# Nanobody substitutions against an AsnC/Lrp ligand-binding domain

The surface this nanobody covers runs from a helix, through a short loop, into a strand on the ligand-binding domain of an AsnC/Lrp transcription regulator. All structures here are modelled, and the binding effects are computed from them rather than measured.

Target sequence: MAIGFVLINVTPGAEKKIFDTMIKWEEIQELYPLFGDYDLIAKIQANDYEGLSEIVVNKIRALKGVTETKTLTGAKF

Starting nanobody, numbered sequentially rather than by an antibody scheme: QVQLVESGGGLVQAEGSLRLSCLVSGDVSHVLGMGWYRQAPGKQREFVARILSDGTLEYADSVRGRFTISKDNSKKTLYLQMGSLQPEDTAVYYCRLFGYIAYWGQGTQVTVSS

In silico complex, binder last:
């Protein structure tokens, strides 16, 4: 089980459309609109880190209007 | 705190029917939709049906025409009416609410025998 936090930027005006699309995905545990340097933050979950990468690359970055993503993976102590 | 409790699962013969219920408690003012997923043994969890806050209904192709999702806001309950059940529908069925935070129920077992 792997957790990732993805910061997402989108083209101006695309925030709600992308939010409404992403919120339906089962991989999304939490999704929040933001002010500041990024437009959205998503908490995503997958079986492993390869699965996290697949969600980011094949689903999030594939959405029309997503311009940038930054992924922070969960650490365990 | 949001809690989801599924019920209505059980053993049913092929071509039979079941109605699943998901009782929702807690503050759900931030919820933008709700739905059902299922997971058969050894398989990944898959989407079954959802209803959005605007009333839009969406179904997986494998269940379209056989399953009906509905809700009763006064009872805070989401339903899945399952008809024409087949052995392939055997799975644990999960209720899900989604919005800023997604919530999952514990699941209810549906077993369809031939």
């Amino acid at each position: 089980m792997a957790i990732g936090f993805v910061l997402i930027n989108v083209t101006p005006g695309a925030e709600k459309k992308i939010f409404d699309t992403m919120i339906k995905w089962e991989e999304i545990q939490e999704l929040y609109p933001l002010f500041g340097d990024y437009d959205l933050i998503a908490k995503i979950q997958a079986n492993d880190y390869e699965g996290l990468s697949e969600i980011v690359v094949n689903k999030i970055r594939a959405l029309k209007g997503v311009t940038e993503t930054k992924t922070l993976t969960g650490a365990k102590f | 705190q949001v809690q989801l409790v599924e019920s209505g699962g059980g053993l049913v013969q092929a071509e039979g029917s079941l109605r699943l219920s998901c009782l929702v408690s807690g503050d759900v003012s931030h919820v933008l939709g709700m739905g059902w997923y299922r997971q058969a043994p050894g398989k990944q969890r898959e989407f079954v049906a959802r209803i959005l806050s605007d009333g839009t209904l969406e179904y997986a192709d494998s269940v379209r025409g056989r399953f009906t999702i509905s809700k009763d806001n006064s009872k805070k309950t989401l339903y899945l009416q399952m008809g024409s059940l087949q052995p392939e529908d055997t799975a644990v069925y999960y209720c899900r609410l989604f919005g800023y935070i997604a919530y999952w129920g514990q699941g209810t077992q549906v077993t369809v025998s031939s």

The target's helix presents Phe19, Ile23 and Lys24, its loop Trp25, Glu26 and Ile28, and its strand Gln29 through Pro33. Every substitution is in the binder, and each design is compared with the parent sequence, meaning the best one so far.

## 1. R50Y+R96N+Y100F

Binder Arg50 rests against target Lys24, Arg96 hydrogen-bonds to the backbone of target Trp25 and Ile28, and Tyr100 touches target Phe19 and Tyr32. With R50Y+R96N+Y100F, the predicted association seems to deteriorate sharply. No reliable binding position emerges, so the blame cannot be divided.

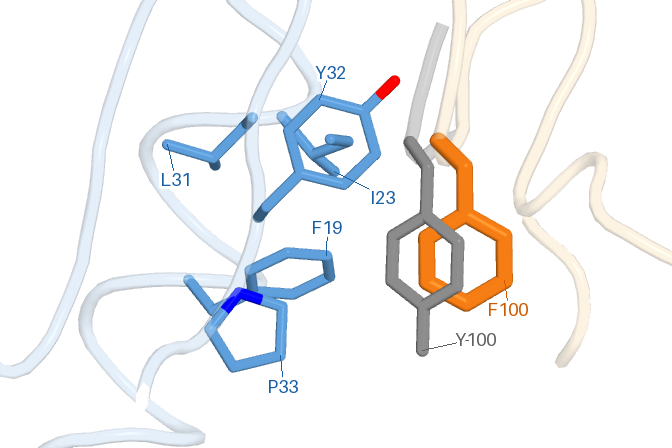
Y100F on the parent's pose, with the old side chain gray, the new one orange, and target Phe19, Ile23, Leu31, Tyr32 and Pro33 blue. Here and below, any dashes link polar atoms that lie close in one sampled model; the description keeps to bonds found in a majority of the models.

## 2. G99T

Gly99, in the binder's CDR3, only grazes target Ile23. When you put G99T into the binder, predicted affinity falls steeply, and its placement becomes uncertain. Threonine allows fewer backbone shapes than glycine, which may matter in this sequence, but so slight a contact explains little.

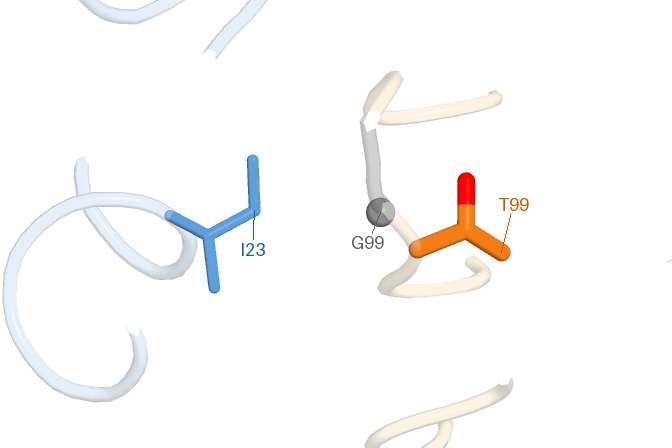
G99T beside target Ile23.

## 3. L32F

Leu32, in the binder's CDR1, leans on target Phe19. The L32F variant is predicted to bind more strongly and becomes the parent sequence. The new ring reaches both Phe19 and Ile23 of the target, probably covering this hydrophobic side of the helix more fully.

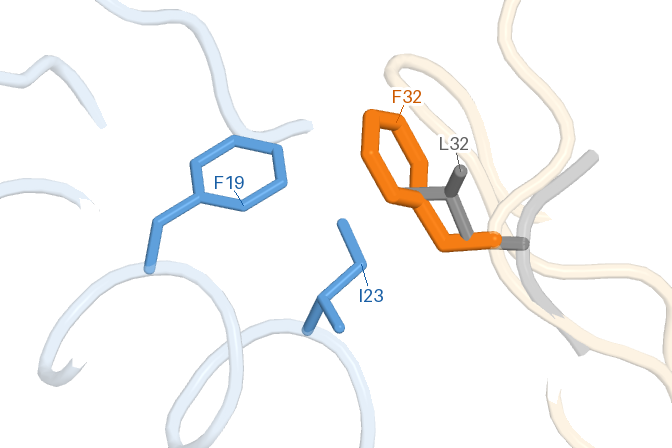
L32F with target Phe19 and Ile23.

## 4. R50H+F98M+G99T

Binder Arg50 puts a positive charge against target Lys24, Phe98 lies on target Ile23 and Lys24, and Gly99 skims Ile23. The R50H+F98M+G99T variant is expected to gain affinity, and all three substitutions join L32F in the parent sequence.

The new residues keep the same partners. Mostly neutral histidine may ease repulsion from the lysine, and flexible methionine may fit the helix better, but neither effect is isolated. G99T fares badly alone in design 2, so its effect apparently depends on the surrounding sequence.

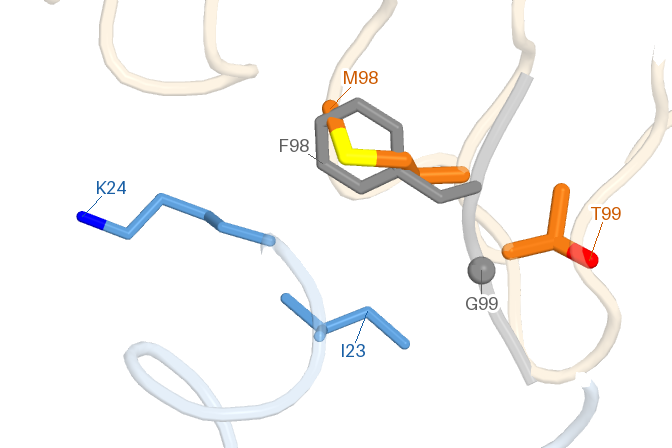
F98M+G99T with target Ile23 and Lys24.

## 5. H50D+R96K+T99V

Binder His50 touches target Lys24, Arg96 now bonds to the backbone of target Lys24, Trp25 and Ile28, and Thr99 brushes target Ile23. With H50D+R96K+T99V, the modelled association deteriorates greatly, leaving no dependable complex. Lysine keeps arginine's charge but lacks its broad array of hydrogen-bond donors, which is one possible cause.

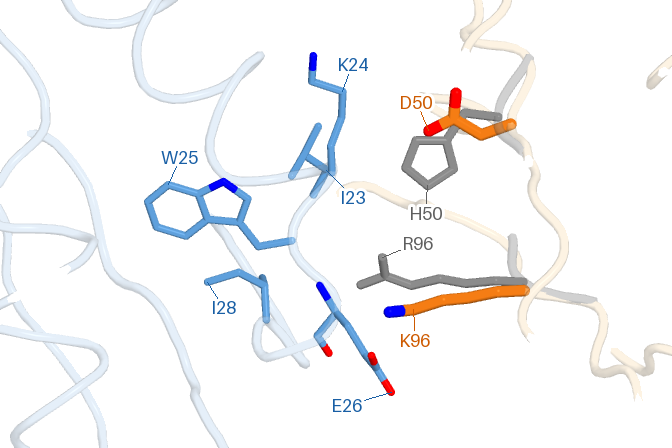
H50D+R96K on the parent's pose, near target Lys24, Trp25 and Ile28.

## 6. E58Y+Y100G+I101H

Binder Glu58 forms a salt bridge with target Lys24, and Ile101 touches target Glu30. Binder Tyr100 contacts target Phe19, Tyr32 and Pro33 while pairing backbones with Leu31. When you introduce E58Y+Y100G+I101H, computed affinity falls.

The binder shifts. Its Tyr58 meets target Phe19 and Ile23 and hydrogen-bonds to Asp20, its Gly100 backbone bonds to target Lys43, and its His101 grazes target Gln29 and Gln45. Binder Phe32 moves from the helix to the strand, while Arg45 and His50 lose their packing against target Glu26 and Lys24. The new contacts apparently fail to repay those lost.

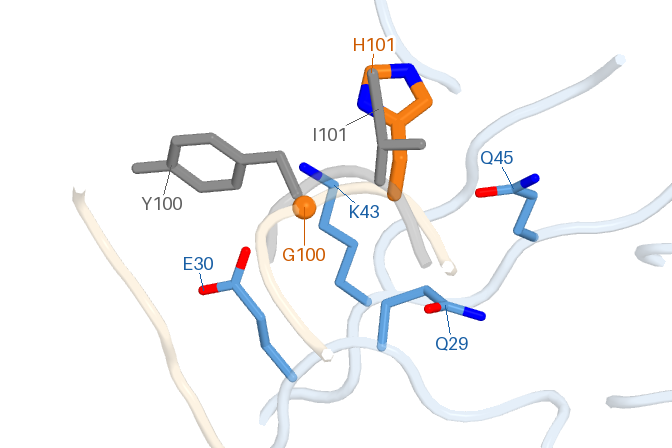
Y100G+I101H with the parent laid onto the new pose, near target Gln29, Glu30, Lys43 and Gln45.

## 7. E58N+R96G+I101T

Binder Glu58 pairs with target Lys24, Arg96 holds the target loop, and Ile101 meets target Glu30. The E58N+R96G+I101T variant is predicted to bind far more weakly than the parent sequence. It has no settled placement, plausibly because a salt bridge and the loop hydrogen bonds go together.

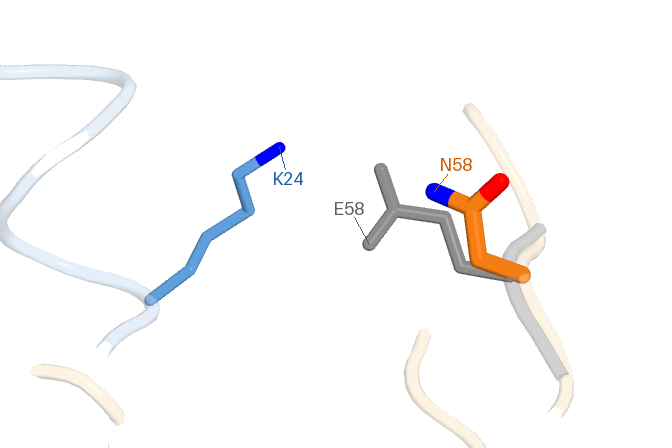
E58N on the parent's pose, beside target Lys24.

## 8. F32L+R96Y+Y100F

Binder Phe32 and Tyr100 share target Phe19, while Arg96 bonds to the target loop. The F32L+R96Y+Y100F variant is expected to lose much of its affinity. Its contacts cannot be assigned, but undoing design 3 and replacing the arginine could both contribute.

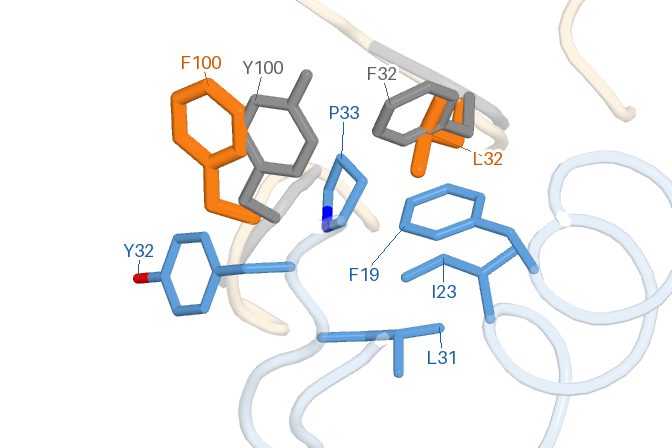
F32L+Y100F on the parent's pose, with target Phe19, Ile23 and Tyr32.

## 9. H50D

Binder His50 sits against target Lys24. With H50D, the predicted association seems to deteriorate severely. Aspartate hardly reaches the lysine, despite the opposite charge. The position probably rewards packing, and a short carboxylate may shed water without finding a close partner.

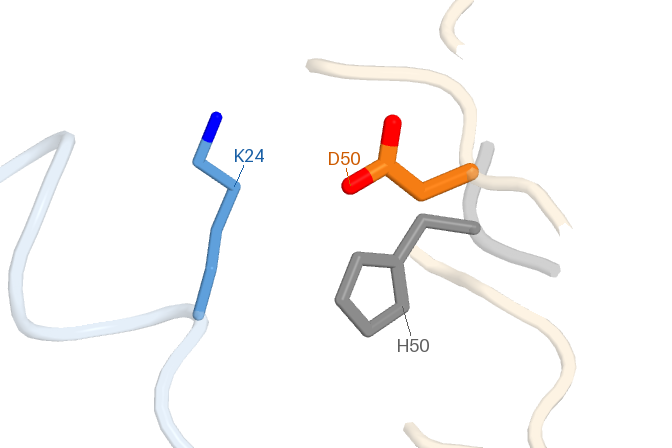
H50D beside target Lys24.

## 10. H50R+M98D+T99S

Binder His50 and Met98 both touch target Lys24, and Met98 also covers target Ile23, which Thr99 skims. When you put in H50R+M98D+T99S, predicted affinity plunges and no clear binding arrangement remains. A charge beside hydrophobic Ile23 and renewed repulsion from Lys24 are both plausible costs.

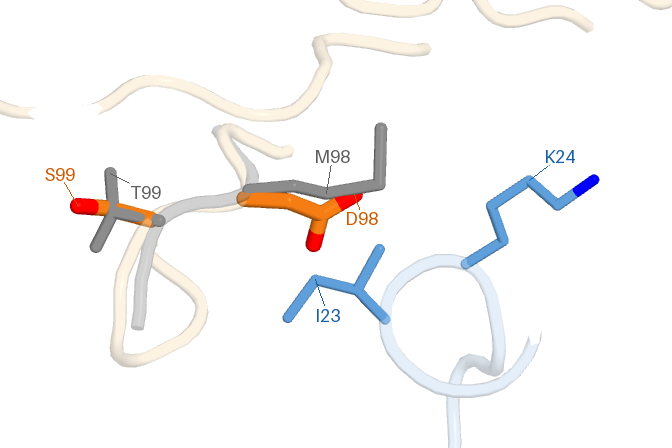
M98D+T99S on the parent's pose, with target Ile23 and Lys24.

## 11. R96M

Binder Arg96 donates hydrogen bonds to the backbone of target Lys24, Trp25 and Ile28. The R96M variant is predicted to show weaker binding than the parent sequence. Methionine makes no lasting target contact, suggesting that a long side chain is insufficient without arginine's polar tip.

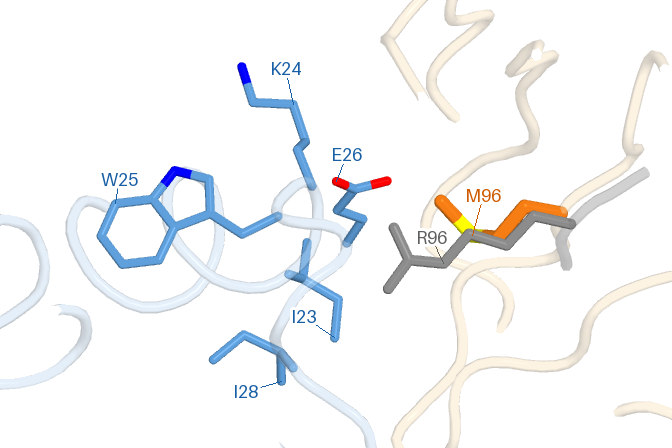
R96M near target Lys24, Trp25, Glu26 and Ile28.

## 12. T99I+Y100L+I101R

Binder Thr99 brushes target Ile23, Tyr100 spans target Phe19, Tyr32 and Pro33, and Ile101 rests on target Glu30. The T99I+Y100L+I101R variant is expected to lose affinity heavily. The complex is too uncertain to interpret, though leucine may cover less surface than the aromatic ring.

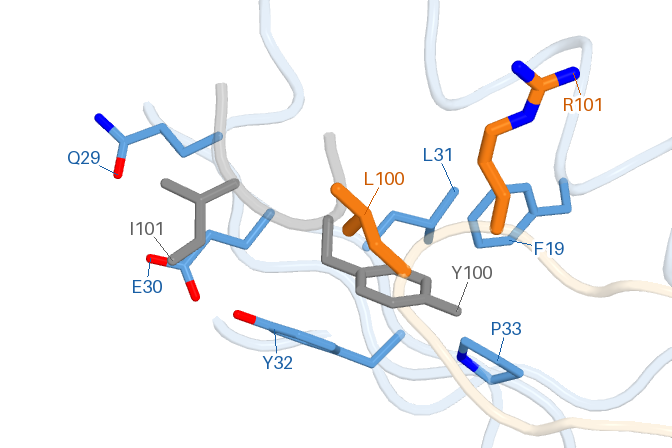
Y100L+I101R with target Phe19, Glu30, Tyr32 and Pro33.

## 13. M98E+T99S+I101P

Binder Met98 and, marginally, Thr99 touch target Ile23, while Ile101 meets target Glu30. With M98E+T99S+I101P, the computed association deteriorates drastically, with no convincing placement. Glutamate may suit the hydrophobic contact poorly, and proline could distort the CDR3 stretch that pairs with the target strand.

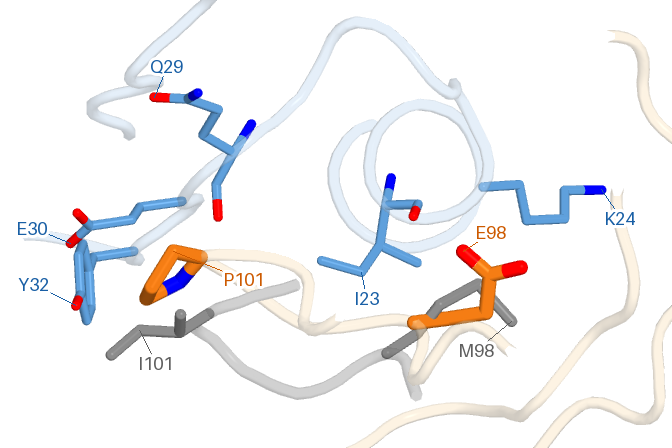
M98E+I101P on the parent's pose, near target Ile23, Lys24 and Glu30.

## 14. R96D

Binder Arg96 engages the target loop's backbone. When you substitute R96D, predicted affinity falls a long way, and the binder finds no definite position. Aspartate cannot donate those hydrogen bonds and may be repelled by the carbonyl oxygens and target Glu26, which would explain why it fares worse than methionine.

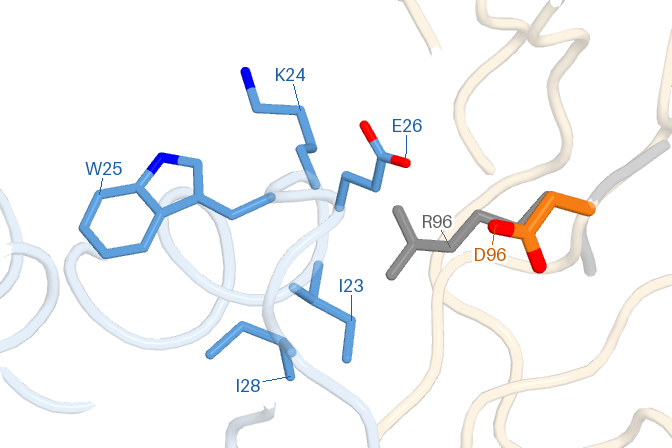
R96D on the parent's pose, near target Lys24, Trp25, Glu26 and Ile28.

## 15. I101T

Binder Ile101 lies against target Glu30. The I101T variant is predicted to bind more weakly than the parent sequence. Threonine keeps that contact, so the cause is not obvious, but it may bury less of the glutamate's nonpolar stem.

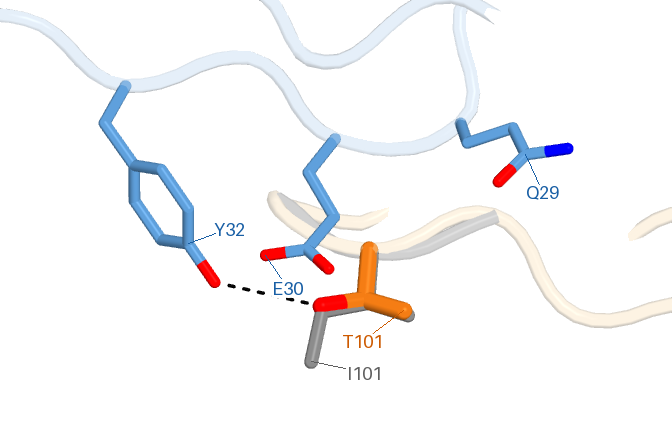
I101T with target Gln29, Glu30 and Tyr32.

## 16. H30I+H50R+I101T

Binder His30 has no consistent target partner, His50 touches target Lys24, and Ile101 touches target Glu30. The H30I+H50R+I101T variant is expected to lose a great deal of affinity. The contacts at these positions are unchanged. The loss exceeds that of I101T alone, perhaps because arginine again crowds the lysine with like charge, although H30I cannot be excluded.

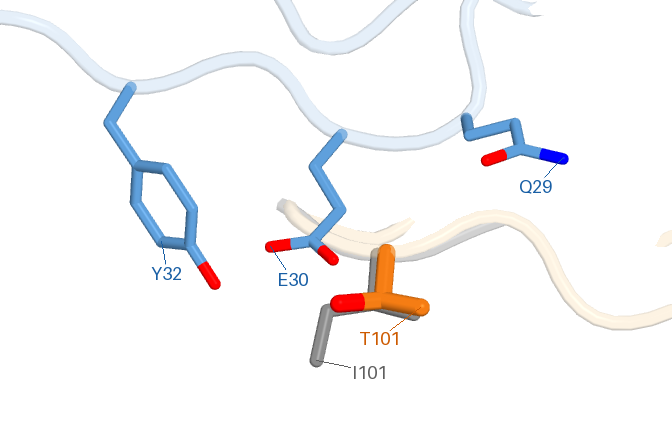
The I101T substitution of this design, near target Gln29, Glu30 and Tyr32.

## 17. R96N+I101V+A102P

Binder Arg96 bonds to the target loop, Ile101 contacts target Glu30, and Ala102 pairs backbones with target Gln29. With R96N+I101V+A102P, the modelled association seems to deteriorate sharply, and no trustworthy geometry results. Asparagine is probably too short for the loop, and proline, lacking an amide hydrogen, may disrupt the pairing.

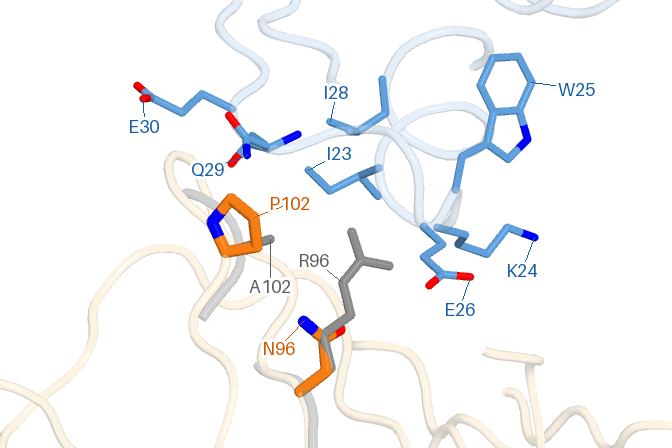
R96N+A102P on the parent's pose, near target Trp25, Ile28 and Gln29.

## 18. E58D+R96K+Y100R

Binder Glu58 pairs with target Lys24, Arg96 holds the target loop, and Tyr100 bridges helix and strand. When you put in E58D+R96K+Y100R, predicted affinity drops steeply, leaving the binding mode unresolved. The first two substitutions preserve charge but shorten reach, and the third removes a ring, so any could contribute.

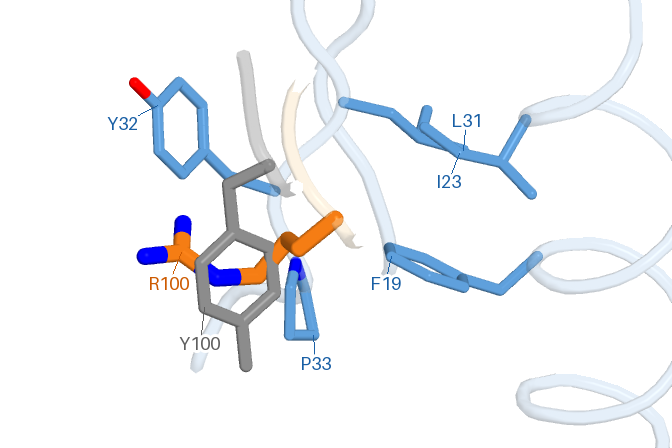
Y100R on the parent's pose, with target Phe19, Tyr32 and Pro33.

## What this target wants from a binder

The best sequence is design 4, carrying L32F+R50H+F98M+G99T. Its predicted binding is far better than the start's, and its interface is modelled with moderate confidence.

Final sequence: QVQLVESGGGLVQAEGSLRLSCLVSGDVSHVFGMGWYRQAPGKQREFVAHILSDGTLEYADSVRGRFTISKDNSKKTLYLQMGSLQPEDTAVYYCRLMTYIAYWGQGTQVTVSS

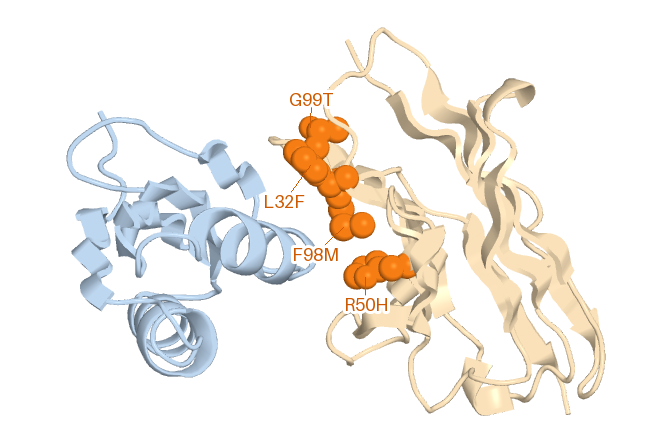
The final complex, with the target pale blue, the binder pale orange, and side chains that differ from the start as orange spheres.

On the helix, the predictions favor hydrophobic cover for target Phe19 and Ile23, supplied by binder Phe32 and Met98. Around target Lys24, they favor packing from binder His50 and Leu52 plus a salt bridge from Glu58. The gain from binder His50, Met98 and Thr99 is seen only as a group.

At the loop, they favor binder Arg96 donating hydrogen bonds to the backbone, and every design replacing it does worse. Binder Tyr37, Arg45 and Trp104 surround target Glu26 but are never varied.

Along the strand, the favored design pairs the backbones of binder Tyr100 and Ala102 with target Leu31 and Gln29, with nonpolar Ile101 between them. The case for tyrosine at 100 rests only on combined substitutions.

The predictions argue against aspartate at binder positions 50 or 96 and threonine at 101. More tentatively, they disfavor arginine at 50, acids at 98 and proline in the strand-pairing segment.